User: The target is histamine N-methyltransferase: MEKKEFQKWDFIHMIQMLYYVKDIPATLKFFHSLLAINAKMLIILVSGISGWNKLWKKYGSRLPQDDLCQYVTSSDLTQMLDKLGIKYECYDLLSTMDISDCFIDGNENGELLCDFLTETCNFNTTAPPDLKAEIMKDLQESEFSVKKEGKVLFNNSLSFIVVEA

The starting minibinder is: GLEELTKEQKKQAIELLLEMYKGSRGPVVIASDVEKKDNKIILKLVQFEYDRKTGEFKITKREEKELN

Computed backbone of the complex, before any changes:
């Protein structure tokens, strides 16, 4: 316990950064304690309803591991906030990303999109064939994307979490 | 707090916040405080930068500006 009174803040922003923090519950607790009376903390990250959450949960252990980044979504964060007894409201911003080019052989944009989706350099040439086949099939499934007008629209939704003091 | 600001004051605050984000090089948390003093409105901003080696945040930038 600090013997000095800490500065309190009216507004705190955590924008797309919690993926890179080792101890997320400790970070949430610390910054929550810095909120002034009636203050708010805004957290923005990948939504638990997104295709990202489904990719990470199903394939995360079979894809290259980056020790600088962890797979966390709003569904994980709300569980942490609940456990900490911190009040919040969670809002989804529905968003899609056109990934149709991923399914066109030899398409350079599609190759980059596959690398982006899997966080794997040169995914199309380096991934085990079975893993590639599974992921490419799933990306077209309704859990991951919406098919509309000949396009495959990946669920790229974000969550806005407003934390109360 | 922030809800007491005029539209012009909110615009000034947002612009300063965006400038702070543009200069950041890693995971940051930004905190702000609006203080009324002697009929003046003072915006304070601090940037907390994450140190992966220690697992701690440290203040790396501070800005203070009178809003008009």
């Amino acid at each position: 316990m600090e013997k000095k009174e800490f500065q309190k803040w009216d507004f705190i922003h955590m924008i797309q950064m919690l993926y890179y923090v080792k101890d997320i519950p400790a970070t949430l607790k610390f910054f929550h304690s810095l909120l002034a009376i009636n203050a708010k903390m805004l957290i923005i990250l990948v939504s638990g309803i997104s295709g990202w959450n489904k990719l990470w949960k199903k394939y995360g252990s079979r894809l290259p591991q980056d020790d600088l980044c962890q797979y966390v979504t709003s569904s994980d964060l709300t569980q942490m906030l609940d456990k900490l007894g911190i009040k919040y409201e969670c809002y989804d911003l529905l968003s899609t990303m056109d990934i149709s080019d991923c399914f066109i052989d030899g398409n350079e944009n599609g190759e980059l999109l596959c690398d982006f989706l899997t966080e794997t350099c040169n995914f199309n040439t380096t991934a085990p064939p079975d893993l590639k086949a599974e992921i490419m099939k799933d990306l077209q499934e309704s859990e991951f994307s919406v098919k509309k007008e000949g396009k495959v629209l990946f669920n790229n939704s974000l969550s806005f979490i407003v934390v109360e003091a | 707090g922030l809800e007491e600001l005029t539209k012009e004051q909110k615009k000034q605050a947002i612009e300063l916040l965006l400038e702070m984000y543009k200069g950041s090089r890693g995971p940051v948390v930004i905190a702000s405080d609006v203080e009324k003093k002697d009929n003046k409105i003072i915006l304070k901003l601090v940037q907390f930068e994450y140190d992966r080696k220690t697992g701690e945040f440290k203040i790396t930038k501070r800005e203070e500006k009178e809003l008009n």

Reply: Every structure and outcome here is a computed prediction, not an experimental measurement.

User: The first step changes binder serine 32 to methionine and phenylalanine 48 to tyrosine. Ser32 makes backbone hydrogen bonds with target Asp10 and Phe11, and Phe48 rests against target Phe31. Would this improve the design?

Reply: Yes, a predicted improvement, and both changes carry forward. Met32 keeps the backbone bonds and adds packing against target Phe11, while Tyr48 adds a hydrogen bond to target Trp9. Either addition could be responsible.

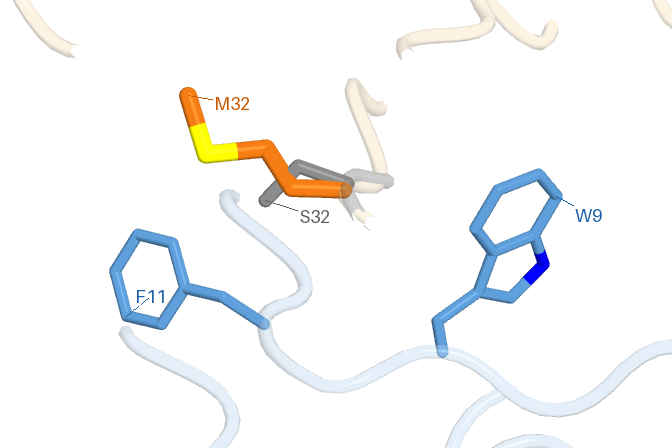
Serine 32 to methionine near target Trp9 and Phe11, with the old side chain gray, the new one orange and target residues blue. Throughout, dashed lines are the polar contacts of just the one model drawn; only those that persist from model to model count as bonds in the text.

User: Next come tyrosine 21 to arginine and methionine 32 back to serine. Tyr21, on the binder's helix, hydrogen-bonds to target His13 and touches Ile15; Met32 covers target Phe11. Help, hindrance or neither?

Reply: Neither, in the prediction, so the best design so far stands. Arg21 bonds to the backbone of target Ile15, and Ser32 loses the Phe11 packing. Its backbone bonds survive, which may matter more.

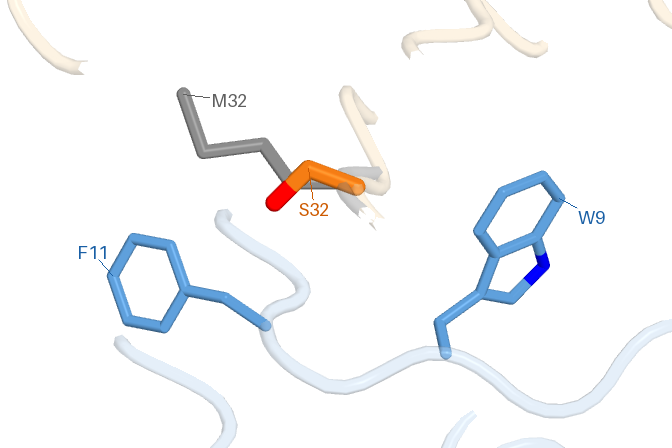
Methionine 32 to serine, with target Trp9 and Phe11.

User: Would glycine 1 to arginine with leucine 17 to phenylalanine be a step backward? Gly1 only grazes target Asp10, and the helix residue Leu17 leans on target His13.

Reply: No, the prediction is more like standing still, and neither is kept. Arg1 forms a salt bridge with target Asp10 and Phe17 adds target Ile15, but binder Tyr21 loses its His13 contacts, perhaps cancelling the gains.

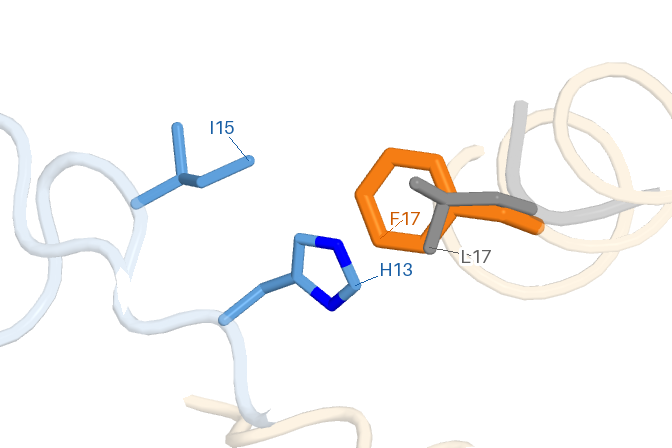
Leucine 17 to phenylalanine, with target His13 and Ile15.

User: Does valine 28 to alanine with tyrosine 50 to asparagine tighten or loosen the complex? Both sit on strands. Val28 brushes target His13 and Met17; Tyr50 lies against target Val21 and bonds to the Lys22 backbone.

Reply: It loosens the modelled complex, so both are dropped. Ala28 stays as marginal as valine, while Asn50 only skims target Tyr20. Asparagine is probably too short to replace the tyrosine's contacts, though that change is not isolated.

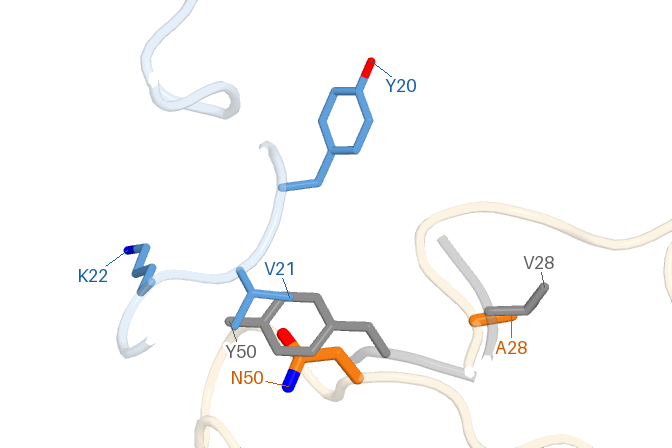
Tyrosine 50 to asparagine and valine 28 to alanine, with target Tyr20, Val21 and Lys22.

User: What's the verdict on methionine 32 to alanine with arginine 52 to asparagine? Met32 covers target Phe11. Arg52, in a loop, touches target Leu68 and bonds through its backbone to Lys22.

Reply: Indifferent: no real change in predicted binding, and neither is kept. Ala32 retains only the backbone bonds, and Asn52 only the Leu68 contact. The lost contacts seem to contribute little.

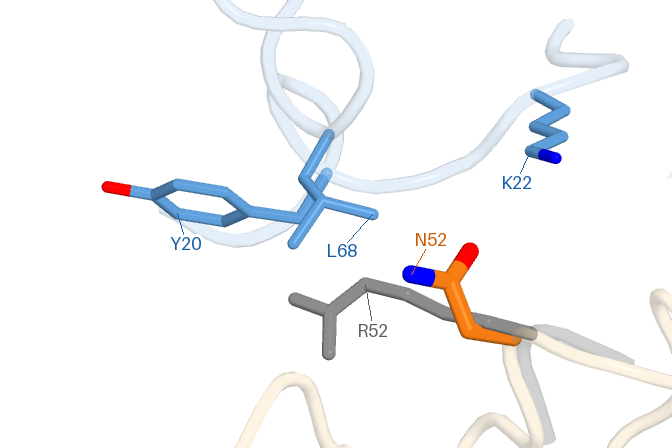
Arginine 52 to asparagine, with target Tyr20, Lys22 and Leu68.

User: What do methionine 32 to leucine and valine 46 to threonine do to the complex's strength? These strand residues meet target Phe11 and Trp9, respectively.

Reply: Nothing notable is predicted, so the design stays put. Both keep their partners, plausibly because leucine is also hydrophobic and threonine is shaped like valine.

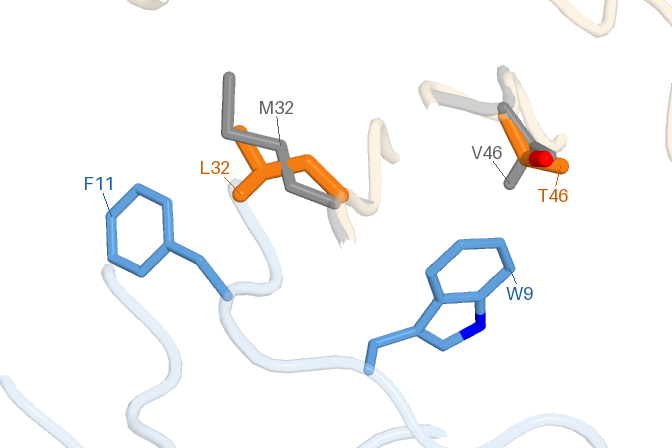
Methionine 32 to leucine and valine 46 to threonine, with target Trp9 and Phe11.

User: Would isoleucine 30 to phenylalanine with aspartate 33 to serine improve on the best design so far? On the first strand, Ile30 pairs backbones with target His13, and Asp33 touches target Trp9 near the likewise negative Asp10.

Reply: No, it's a lateral move in the model, and neither is kept. Phe30 adds packing on target His13, and Ser33 removes the charge repulsion while still touching Trp9. The contacts don't explain why this gains nothing.

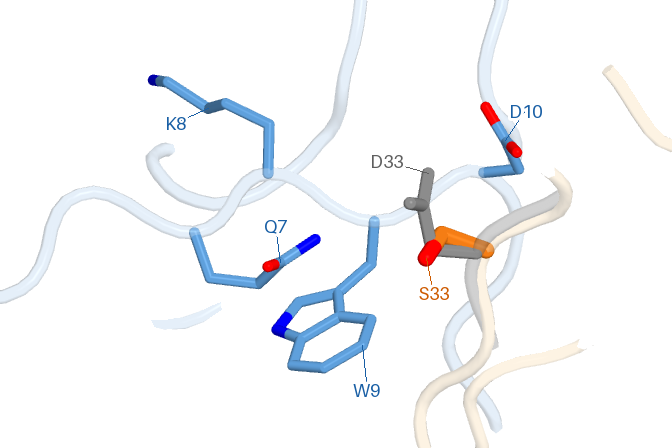
Aspartate 33 to serine, with target Gln7, Lys8, Trp9 and Asp10.

User: On the second strand, Val46 touches target Trp9, while Tyr48 bonds to Trp9 and rests on Phe31. Is valine 46 to glutamate with tyrosine 48 to valine a help, a hindrance or neither?

Reply: A predicted hindrance, so both are dropped. Glu46 still touches target Trp9, but Val48 loses the hydrogen bond and scarcely reaches Phe31. Losing the ring, placing a charge against tryptophan, or both could be the cost.

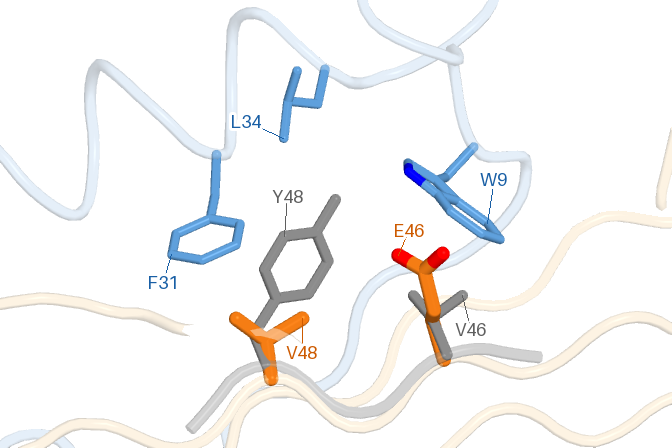
Tyrosine 48 to valine and valine 46 to glutamate, with target Trp9, Phe31 and Leu34.

User: Would isoleucine 30 to serine with aspartate 33 to lysine set the binder back? Ile30 pairs with target His13, and Asp33 sits on target Trp9 beside Asp10.

Reply: No, it's a predicted step forward, and both carry on. Ser30 keeps the backbone pairing, and Lys33 forms a salt bridge with target Asp10, although binder Tyr21 loses its hold on His13. Turning repulsion into attraction is a plausible reason, but Ser30 may contribute.

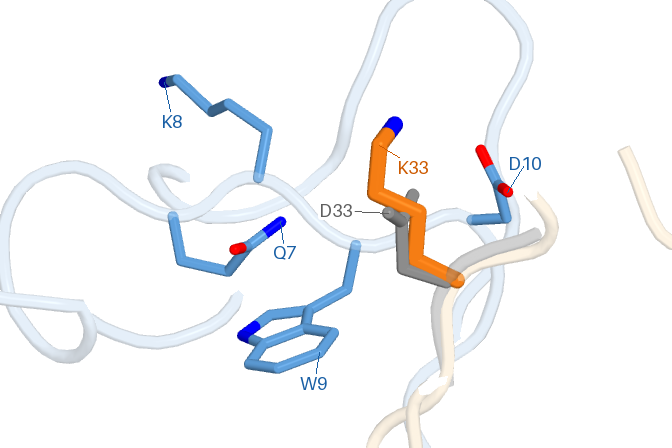
Aspartate 33 to lysine, with target Gln7, Lys8, Trp9 and Asp10.

User: Does leucine 2 to tryptophan with valine 29 to lysine tighten or loosen the complex? Leu2, in a loop, touches target Phe11; Val29, on the first strand, nestles among target Met14, Met17 and Phe31.

Reply: It loosens the modelled complex greatly, and both are dropped. No reliable arrangement emerges, so there are no new contacts to describe. Burying lysine's charge in a hydrophobic patch is the likely problem, though the bulky tryptophan could also interfere.

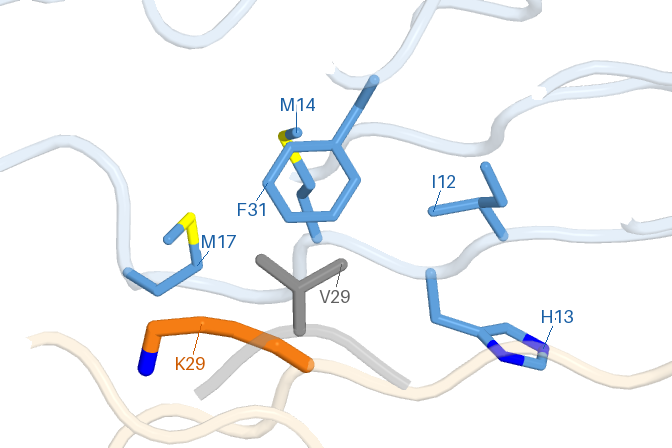
Valine 29 to lysine, with target Ile12, His13, Met14, Met17 and Phe31.

User: What's the verdict on alanine 31 to leucine with lysine 33 to tyrosine? Both old residues touch target Trp9, and Lys33 bridges to target Asp10.

Reply: Indifferent: predicted binding holds level, and neither is kept. Leu31 adds target Ile12 and Phe31, while Tyr33 lies across target Gln7, Trp9 and Asp10. The extra packing may offset losing the salt bridge and binder Tyr48's hydrogen bond.

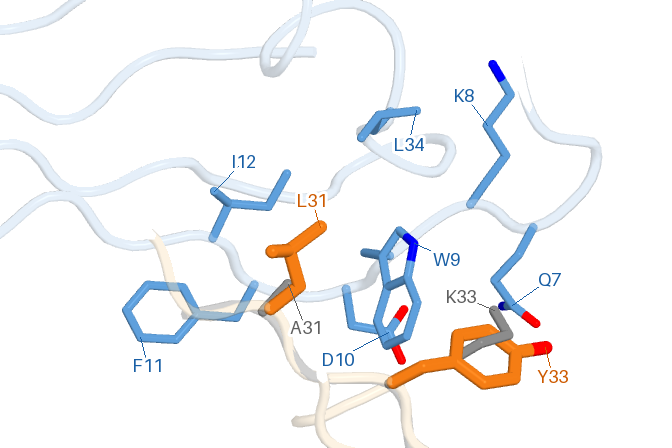
Lysine 33 to tyrosine and alanine 31 to leucine, with target residues including Gln7, Trp9, Asp10 and Ile12.

User: What do tyrosine 48 to phenylalanine and lysine 58 to arginine do to the complex? Tyr48 engages target Trp9 and Phe31; Lys58, on the third strand, has no lasting target contact.

Reply: Nothing notable in the model, so neither stays. Phe48 loses the hydrogen bond but contacts target Phe31 and Leu34, and Arg58 remains unengaged. This suggests the ring matters more than its hydroxyl.

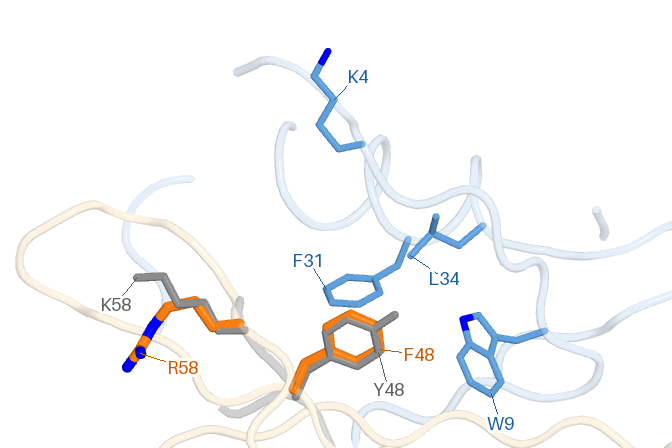
Tyrosine 48 to phenylalanine and lysine 58 to arginine, with target Lys4, Trp9, Phe31 and Leu34.

User: Would lysine 10 to phenylalanine with tyrosine 21 to arginine improve the design? Both are on the helix, where Lys10 has no stable target contact and Tyr21 now only grazes target His13 and Ile15.

Reply: Yes, a predicted improvement, and both carry forward. Binder Phe10 and Ile14 now press on target Phe11, and binder Leu2 gains target Asp10 and Lys40. Arg21 hardly reaches target Ile15, so the hydrophobic cluster is the likelier cause, though Phe10 is not tested alone.

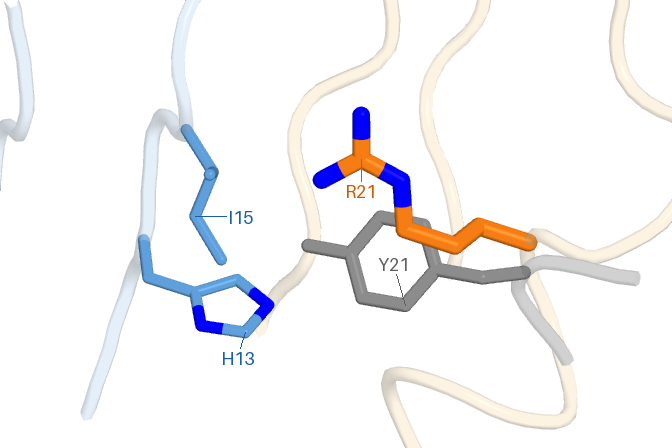
Tyrosine 21 to arginine, with target His13 and Ile15.

User: Is arginine 21 to leucine with lysine 33 to methionine a help, a hindrance or neither? Arg21 skims target Ile15; Lys33 touches target Trp9 and bridges to Asp10.

Reply: Neither, as computed, so the best design so far stands. Leu21 stays peripheral, and Met33 contacts target Gln7 and Trp9. Packing can apparently substitute for the salt bridge.

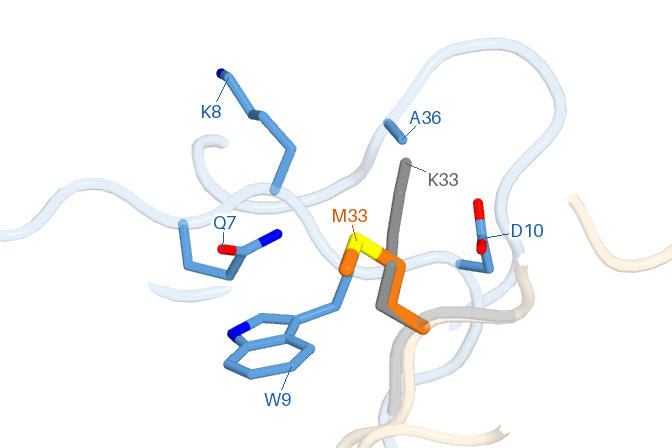
Lysine 33 to methionine, with target Gln7, Lys8, Trp9, Asp10 and Ala36.

User: Would lysine 44 to tryptophan with arginine 52 to glutamate be a step backward? Lys44, on the second strand, brushes target Trp9. Arg52 contacts target Tyr20, Leu68 and the likewise positive Lys22.

Reply: No, predicted binding stands still, and neither is kept. Trp44 reaches target Phe6, while Glu52 loses steady contact. Either the loop contributes little or the two changes balance.

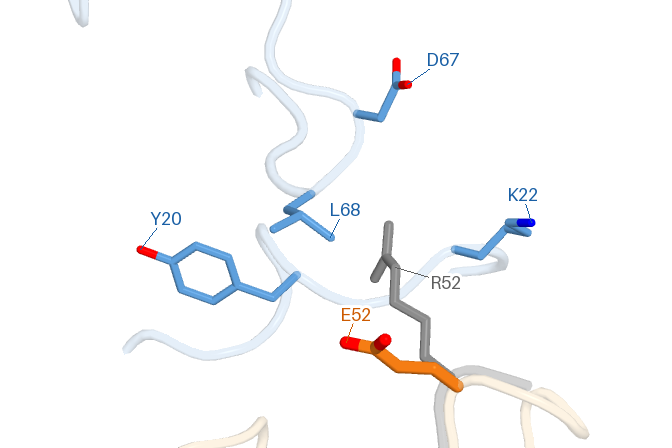
Arginine 52 to glutamate, with target Tyr20, Lys22, Asp67 and Leu68.

User: Does leucine 2 to glutamate with phenylalanine 57 to glutamine tighten or loosen the complex? Leu2 touches target Asp10, Phe11 and Lys40; Phe57, on the third strand, sits among target Met17, Val21, Thr27 and Phe31.

Reply: It loosens the modelled complex sharply, so both are dropped. Gln57 bonds to target Thr27 and touches Phe30 and Phe31, but leaves Met17 and Val21. Glu2 merely grazes target Asn38, and binder Phe10, Ile14 and Leu17 all lose target Phe11. Polar side chains probably disrupt both hydrophobic patches, in unknown shares.

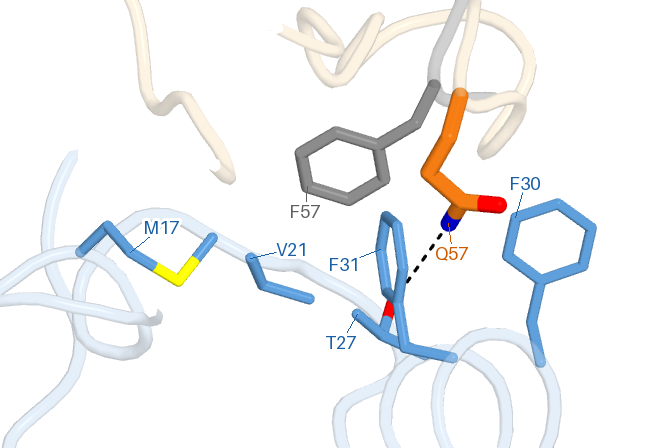
Phenylalanine 57 to glutamine, with target Met17, Val21, Thr27, Phe30 and Phe31.

User: Which design is best overall?

Reply: The one with Phe10, Arg21, Ser30, Met32, Lys33 and Tyr48, which is predicted to be far better than the start and has a confidently modelled interface: GLEELTKEQFKQAIELLLEMRKGSRGPVVSAMKVEKKDNKIILKLVQYEYDRKTGEFKITKREEKELN

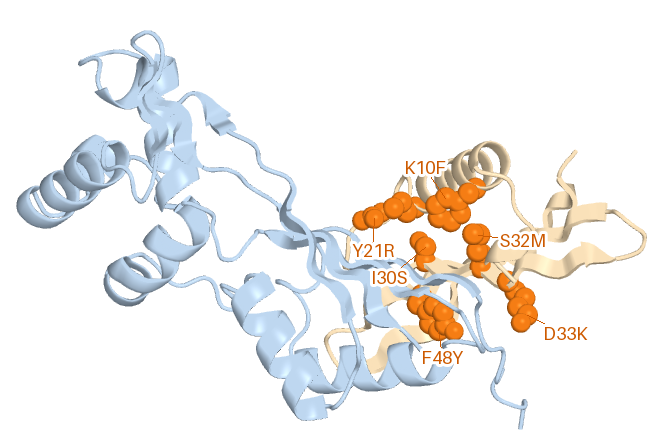
The final complex, with the target pale blue, the binder pale orange and side chains that differ from the start as orange spheres.

User: What does this target want from a binder?

Reply: The predictions favor a strand whose positions 30 and 32 pair backbones with target His13, Asp10 and Phe11, and which tolerates varied side chains there. They favor hydrophobic binder residues on two patches: Val29 and Phe57 against target Met17 and Phe31, and Leu2, Phe10, Ile14 and Leu17 around target Phe11. They also favor an aromatic ring at binder position 48 and tyrosine at 50. Lysine at 33 suits target Asp10, though tyrosine and methionine appear tolerated, and binder positions 21 and 52 seem permissive.

Because the changes come in pairs, individual blame is inferred, but the predictions argue against charge at binder positions 29 and 46, polar replacements at 2 and 57, and short side chains at 48 and 50.